Supplementary Note: Sequential mutations in a minibinder against molybdopterin converting factor subunit 1

The target was molybdopterin converting factor, subunit 1, from Capnocytophaga haemolytica, possibly a single domain of it.

Target sequence: MKIFGRLTDIFATTDYTLHTQANTVGELRQALEETFPALRGGTYFIVVANHKASDEQVISERDNIALLPPYSGG

Starting binder, 75 residues: PSEAENRAEARRLLDEAVRLLRELIPVASGRRAARYRDTIRLNRRILREALAEPKWLQAVIVAFEDVLPGIRADQ

The two are predicted to dock like this:
Amino acid sequence: MKIFGRLTDIFATTDYTLHTQANTVGELRQALEETFPALRGGTYFIVVANHKASDEQVISERDNIALLPPYSGG
Amino acid sequence: PSEAENRAEARRLLDEAVRLLRELIPVASGRRAARYRDTIRLNRRILREALAEPKWLQAVIVAFEDVLPGIRADQ
């Protein structure tokens, strides 16, 4: 799993492997936020391959998954 | 799309975002201007990271496509 931008301050790495049985993006999000409480509250979004993923999307270990910070605005 | 096409698209989107943010900075409050400058730095870092690992270029394009509408709304 690839970690971008300021999110690397939370993960302490640019490439993180989460050992989880998550089968959907929603389950992955829950596992991530349990592991890293600082992610809670909209500090990131999840990209699977080439699109922002809904929580219902099914994932596997073969998927290219990236975490990216959203636009925070002015 | 090829790796070269992805590099070009990611750079095009970043350049557009930076152009728009630079137009906002002179007329923004100090706190907002600081946020805009941080956004430029953050997204330049993100592109640099993707250029080093090109398999992530499509994910970064998605991120930049997420950023641009927000910047345009701030205009």

All structures and binding outcomes below were computed; none was measured in an experiment.

1. The first round tested V60L in the binder's third helix, with the starting design as the template. Predicted affinity fell sharply, and the template was unchanged. Val60 had packed against the target's Phe4. The model could not place Leu60 with confidence, so no replacement contact can be described. Leucine is as nonpolar as valine but larger, so a plausible inference is that the space beside Phe4 was too tight for it.

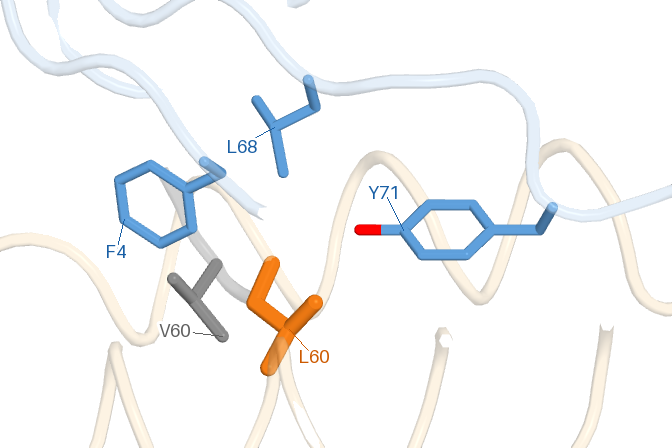
Close-up of V60L, with the old side chain in gray, the new one in orange and the target's Phe4, Leu68 and Tyr71 in blue. Only one of the repeated predictions is pictured each time, with dashes for its possible hydrogen bonds; only those that persist from model to model count as bonds in the text.

2. Round two introduced I71V near the end of the binder's third helix. The mutation left predicted affinity essentially unchanged, and the template stayed as it was. Ile71 had packed on the target's Tyr71, and Val71 did the same. Nearby, the binder's Asp66 gained a hydrogen bond to the backbone of target Tyr71, while Val62 lost its contact with target Lys52. Both side chains are nonpolar, which probably explains why the smaller one served about as well.

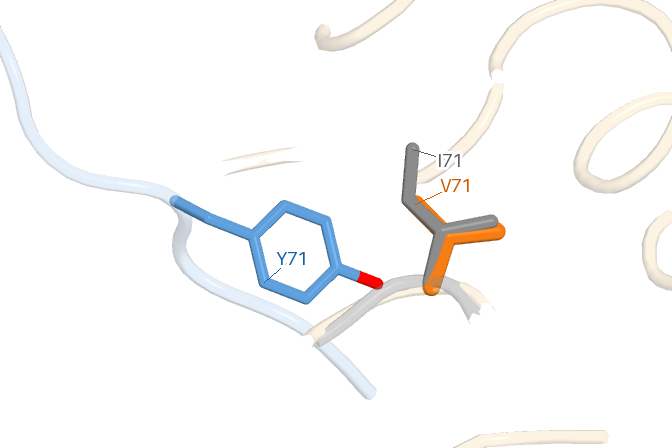
Close-up of I71V beside the target's Tyr71.

3. Round three made L21I in the binder's first helix. It was predicted to bind about as well as the template, which was retained. Leu21 had only grazed the target's Tyr71, and Ile21 made no lasting contact with the target. Elsewhere, binder Arg35 and Arg45 gained hydrogen bonds to the backbones of target Gly74 and Gly5, with no clear benefit. The likely reason for the flat result is that this position lies at the margin of the interface.

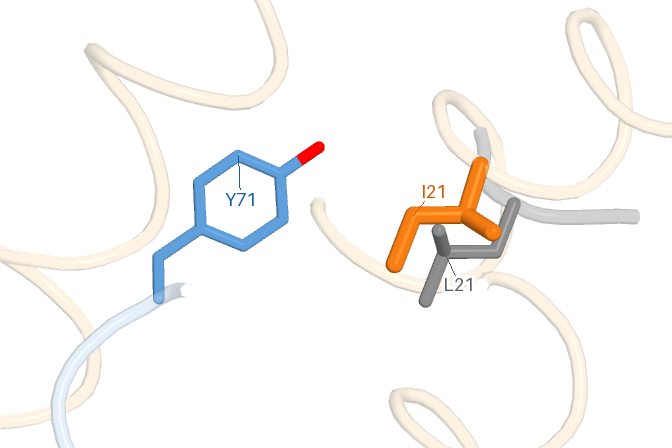
Close-up of L21I, with the target's Tyr71 shown.

4. In round four, W56Q replaced the tryptophan at the start of the binder's third helix. The variant was a poorer predicted binder, so the template did not change. Trp56 had covered a broad patch of the target: Lys2, Phe4, Asn64, Ile65 and Ala66. Gln56 still touched Lys2 and Phe4 and formed a hydrogen bond to Asn64, but its contacts with Ile65 and Ala66 were gone. The new polar bond probably did not repay the loss of a large aromatic surface.

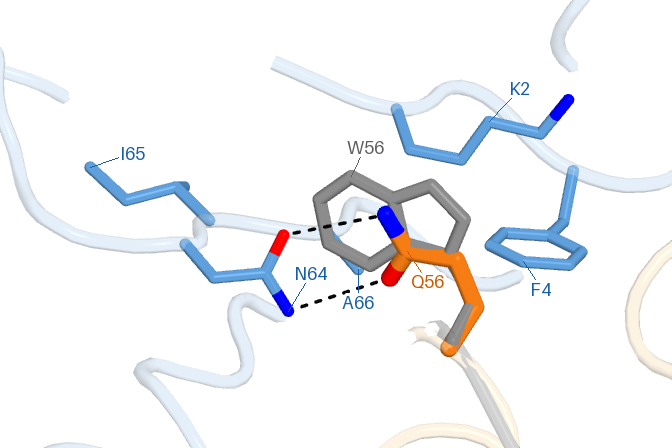
Close-up of W56Q, with the target's Lys2, Phe4, Asn64, Ile65 and Ala66.

5. Round five tested G70S, late in the binder's third helix. This mutation was predicted to weaken binding greatly, and the template was kept. Gly70 had made only slight contact with the target's Tyr71, and the position of Ser70 could not be modelled confidently. So small a starting contact does not account for so large a drop. Serine does add bulk where glycine has no side chain, but whether that was the cause remains open.

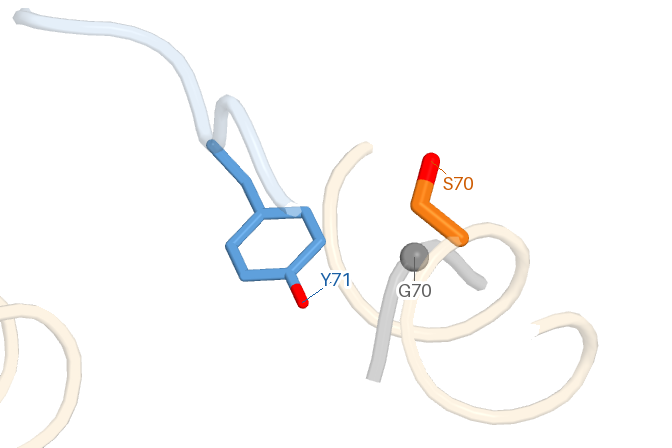
Close-up of G70S next to the target's Tyr71.

6. Round six made V67I, also in the binder's third helix. Predicted binding strength was level with that of the template, which remained in place. Val67 had rested against the target's Tyr71, and Ile67 kept that contact. The exchange swapped one nonpolar side chain for a slightly larger one, and the surface beside Tyr71 seems to have tolerated the extra size without gaining from it.

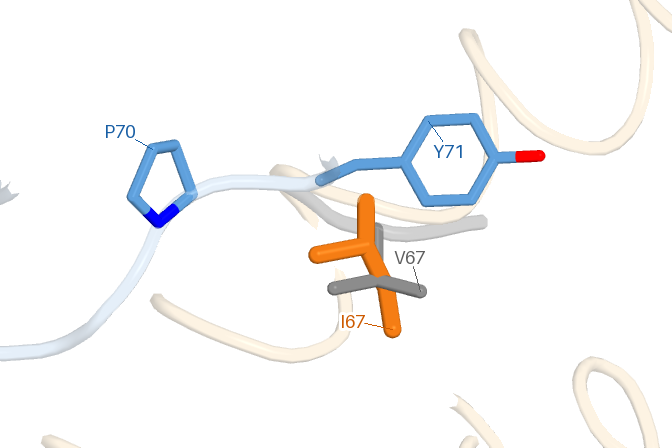
Close-up of V67I, with the target's Pro70 and Tyr71.

7. Round seven placed a charge in the middle of the third helix through A63E. The mutation was predicted to destabilize the complex severely, and the template was left alone. Ala63 had packed on the target's Leu68. Glu63 had no reliable modelled position, so its own contacts are unknown. The probable problem is that glutamate is both larger than alanine and negatively charged, and so a poor match for a nonpolar leucine.

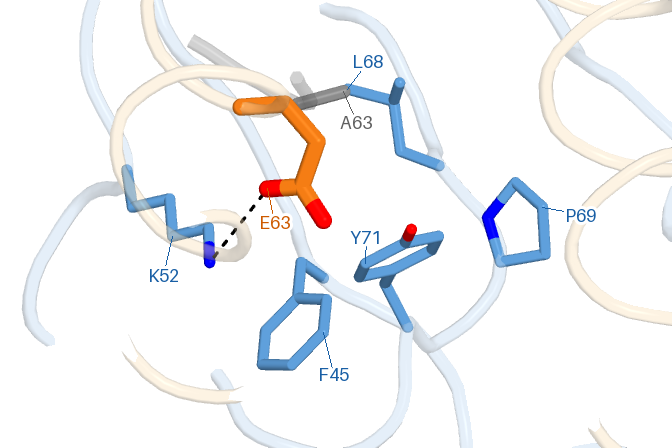
Close-up of A63E, with the target's Phe45, Lys52, Leu68, Pro69 and Tyr71.

8. Round eight changed the binder's second helix with L42E. Predicted affinity rose, and the mutation was carried into the template. Leu42 had packed on the target's Gly5, Arg6 and Pro69. Glu42 held all three contacts and added a hydrogen bond to the backbone of Arg6. Around it, Arg45 gained a hydrogen bond to the backbone of target Gly5, Gln58 one to target Asn50, and Ala63 a contact with target Phe45. A negative side chain beside the positive Arg6 is a reasonable explanation for the gain.

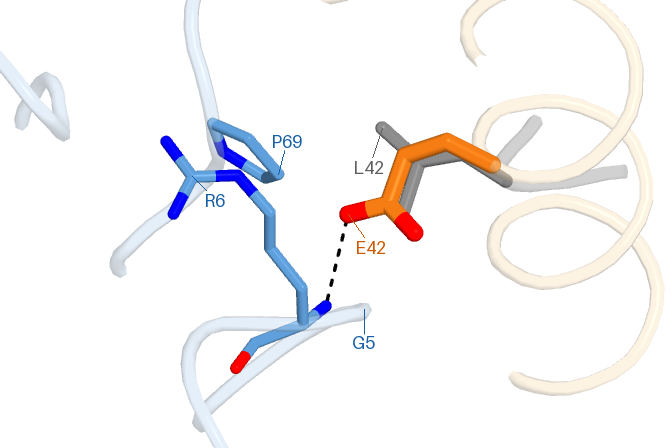
Close-up of L42E, with the target's Gly5, Arg6 and Pro69.

9. Round nine combined W56D and G70Y, both in the binder's third helix. The pair was a much poorer predicted binder, and the template was not altered. Trp56 had again covered Lys2, Phe4, Asn64, Ile65 and Ala66 of the target, while Gly70 had only brushed Tyr71. Neither Asp56 nor Tyr70 could be placed confidently. Losing the aromatic surface at position 56 probably hurt, as the weaker W56Q suggests, but the two mutations were not tested apart here and their shares cannot be divided.

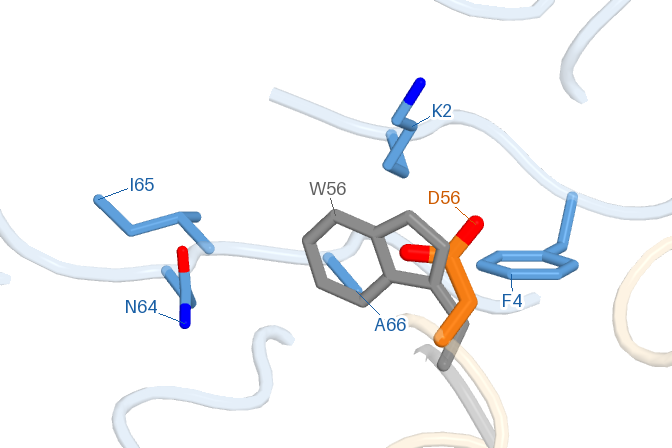
Close-up of W56D, with the target's Lys2, Phe4, Asn64, Ile65 and Ala66.

10. Round ten shortened a side chain at the start of the binder's second helix with R32T. It was predicted to bind far worse, so the template stood. Arg32 had packed on Gly74, near the target's C-terminal end, whereas Thr32 made no lasting contact with the target. Binder Arg35 also lost its hydrogen bond to the backbone of target Gly73. Threonine is probably too short to replace the long arginine here.

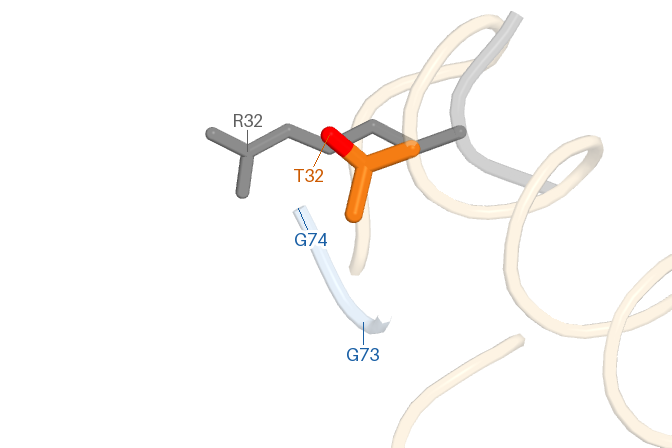
Close-up of R32T, with the target's Gly73 and Gly74.

11. Round eleven exchanged one aromatic residue for another with Y36W, in the binder's second helix. Predicted affinity dropped steeply, and the template was retained. Tyr36 had packed on the target's Gly73 and Gly74, but Trp36 touched only Gly74. Binder Asp74 lost its hydrogen bond to target Tyr71, although binder Asp38 gained a salt bridge with target Arg6. The larger tryptophan may have fitted less well against these glycines.

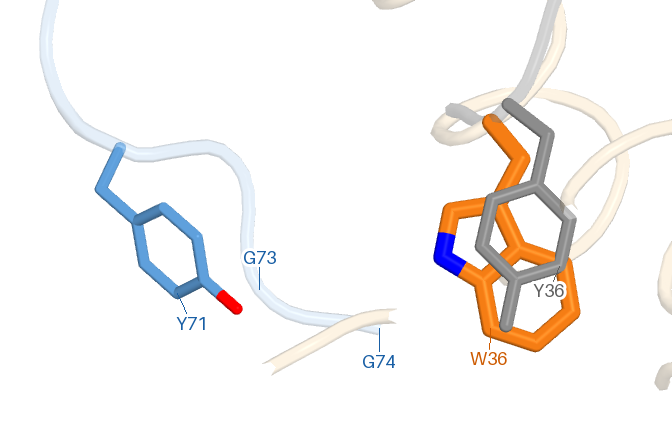
Close-up of Y36W, with the target's Tyr71, Gly73 and Gly74.

12. Round twelve made T39E in the binder's second helix. The variant was a better predicted binder, and it became the new template, now holding L42E and T39E. Thr39 had packed on the target's Tyr71. Glu39 preserved that contact and added a hydrogen bond to Ser72, and binder Ile46 also came to touch target Gly5. The longer, polar side chain probably helped by reaching Ser72 without giving up Tyr71.

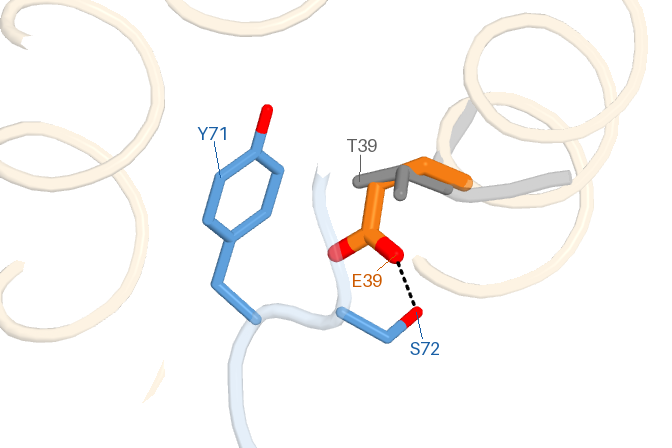
Close-up of T39E, with the target's Tyr71 and Ser72.

13. Round thirteen paired I46L with E49K in the binder's second helix. Together they were predicted to weaken binding, and neither entered the template. Ile46 had packed on the target's Phe4, Gly5 and Pro69; Leu46 touched Phe4 and Leu68 instead. Glu49 had packed on Phe4 and formed a hydrogen bond to the backbone of Gly5, but Lys49 made only faint contact with Phe4 and Thr14. The hydrogen bonds from Glu39 to Ser72 and from Glu42 to the backbone of Arg6 also vanished. These losses fit the decline, though the round cannot show which mutation mattered more.

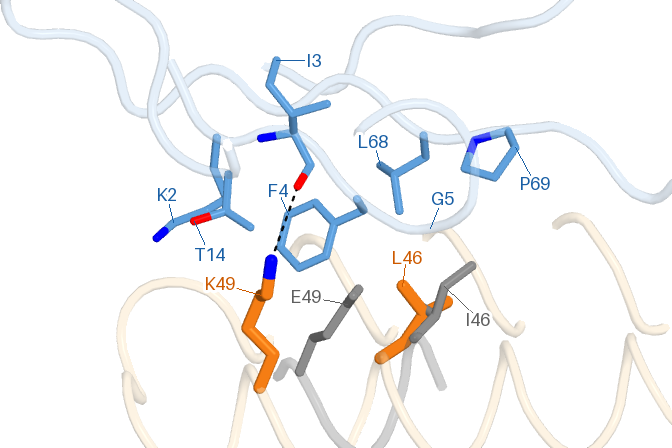
Close-up of I46L and E49K, with the target's Lys2, Ile3, Phe4, Gly5, Thr14, Leu68 and Pro69.

14. Round fourteen returned to position 46 with I46V alone. The complex was predicted to be strongly destabilized, and the template was kept. Val46 still packed on the target's Phe4 and Pro69 but lost Gly5. Farther away, Arg35 lost its hydrogen bond to the backbone of target Gly73, Tyr36 its contact with Gly74, and binder Asp74 its contact with target Tyr71. Valine is slightly smaller than isoleucine, which may explain the lost Gly5 contact, but the size of the drop seems greater than that alone would suggest.

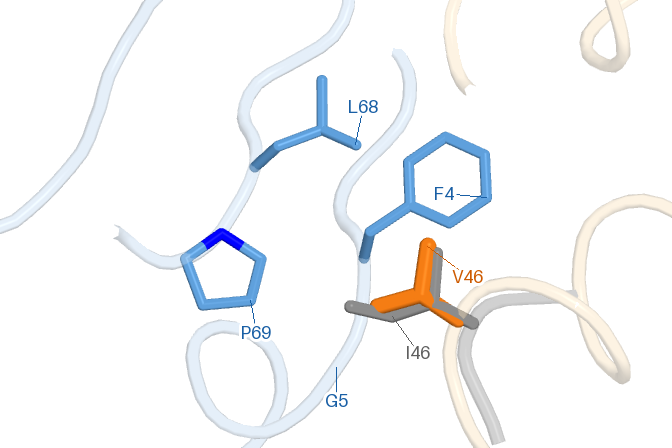
Close-up of I46V, with the target's Phe4, Gly5, Leu68 and Pro69.

15. Round fifteen joined P69G and I71V in the binder's third helix. The pair was predicted to strengthen binding, and both mutations were added to the template. The binder's residue 69 had no lasting target contact as proline or as glycine. Val71 packed on the target's Tyr71 just as Ile71 had, and binder Asp66 gained a hydrogen bond to the backbone of Tyr71. I71V had been neutral by itself in an earlier template, which hints at a role for P69G or for the combination, but P69G was never tested alone.

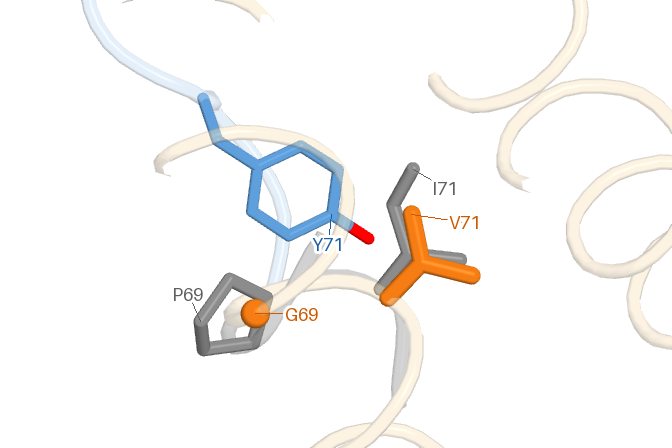
Close-up of I71V and P69G, with the target's Tyr71.

16. Round sixteen made R45S in the binder's second helix. Predicted affinity held steady, and the mutation was not adopted. Arg45 had packed on the target's Gly5, with hydrogen bonds to its backbone and to Thr8. Ser45 was too short to keep any lasting contact. Meanwhile, binder Glu49 gave up its hydrogen bond to the backbone of Gly5 and formed a salt bridge with target Lys2. That new pairing of opposite charges may have offset the losses.

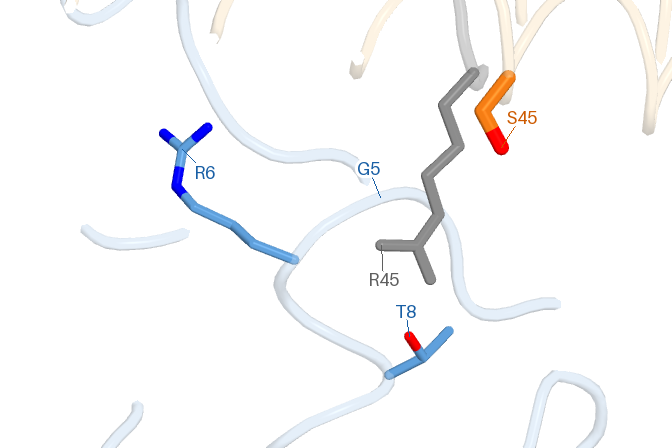
Close-up of R45S, with the target's Gly5, Arg6 and Thr8.

The best design overall was the template from round fifteen, carrying T39E, L42E, P69G and I71V. It was a far better predicted binder than the starting design.

Final binder: PSEAENRAEARRLLDEAVRLLRELIPVASGRRAARYRDEIRENRRILREALAEPKWLQAVIVAFEDVLGGVRADQ

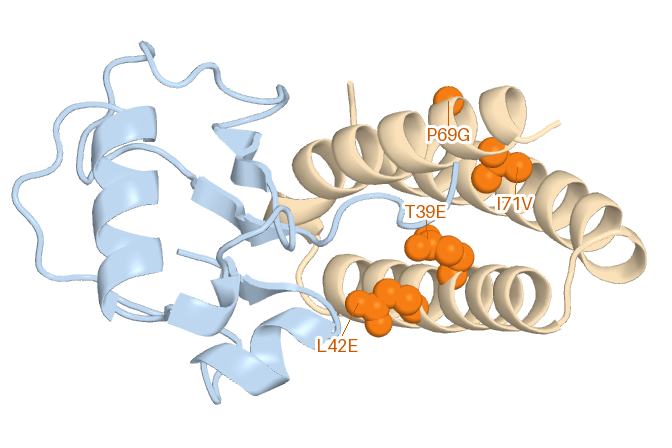
The whole final complex, with the target in pale blue, the binder in pale orange and the side chains that differ from the start as orange spheres.

What this target wants from a binder, according to the predictions, is a closely fitted nonpolar core with polar and charged groups around it. At the core, they favored a broad aromatic residue at position 56, against the target's Lys2, Phe4, Ile65 and Ala66, and compact nonpolar residues at 60 and 63, facing Phe4 and Leu68. Leucine at 60 and glutamate at 63 are best avoided. Isoleucine was favored at 46: valine alone did much worse, while leucine was tested only alongside E49K.

Along the second helix, glutamate suited positions 39 and 42, near the target's Ser72 and Arg6. Arg32 and Tyr36, by the C-terminal glycines, were better left in place than changed to threonine and tryptophan. Arg45 appeared replaceable despite its hydrogen bonds. Against the target's Tyr71, valine and isoleucine performed alike at 67, and also at 71 when tested alone. Gly70 is safer kept, since serine there did far worse for reasons the contacts do not reveal. Glycine at 69 is worth considering, though its benefit was seen only together with I71V.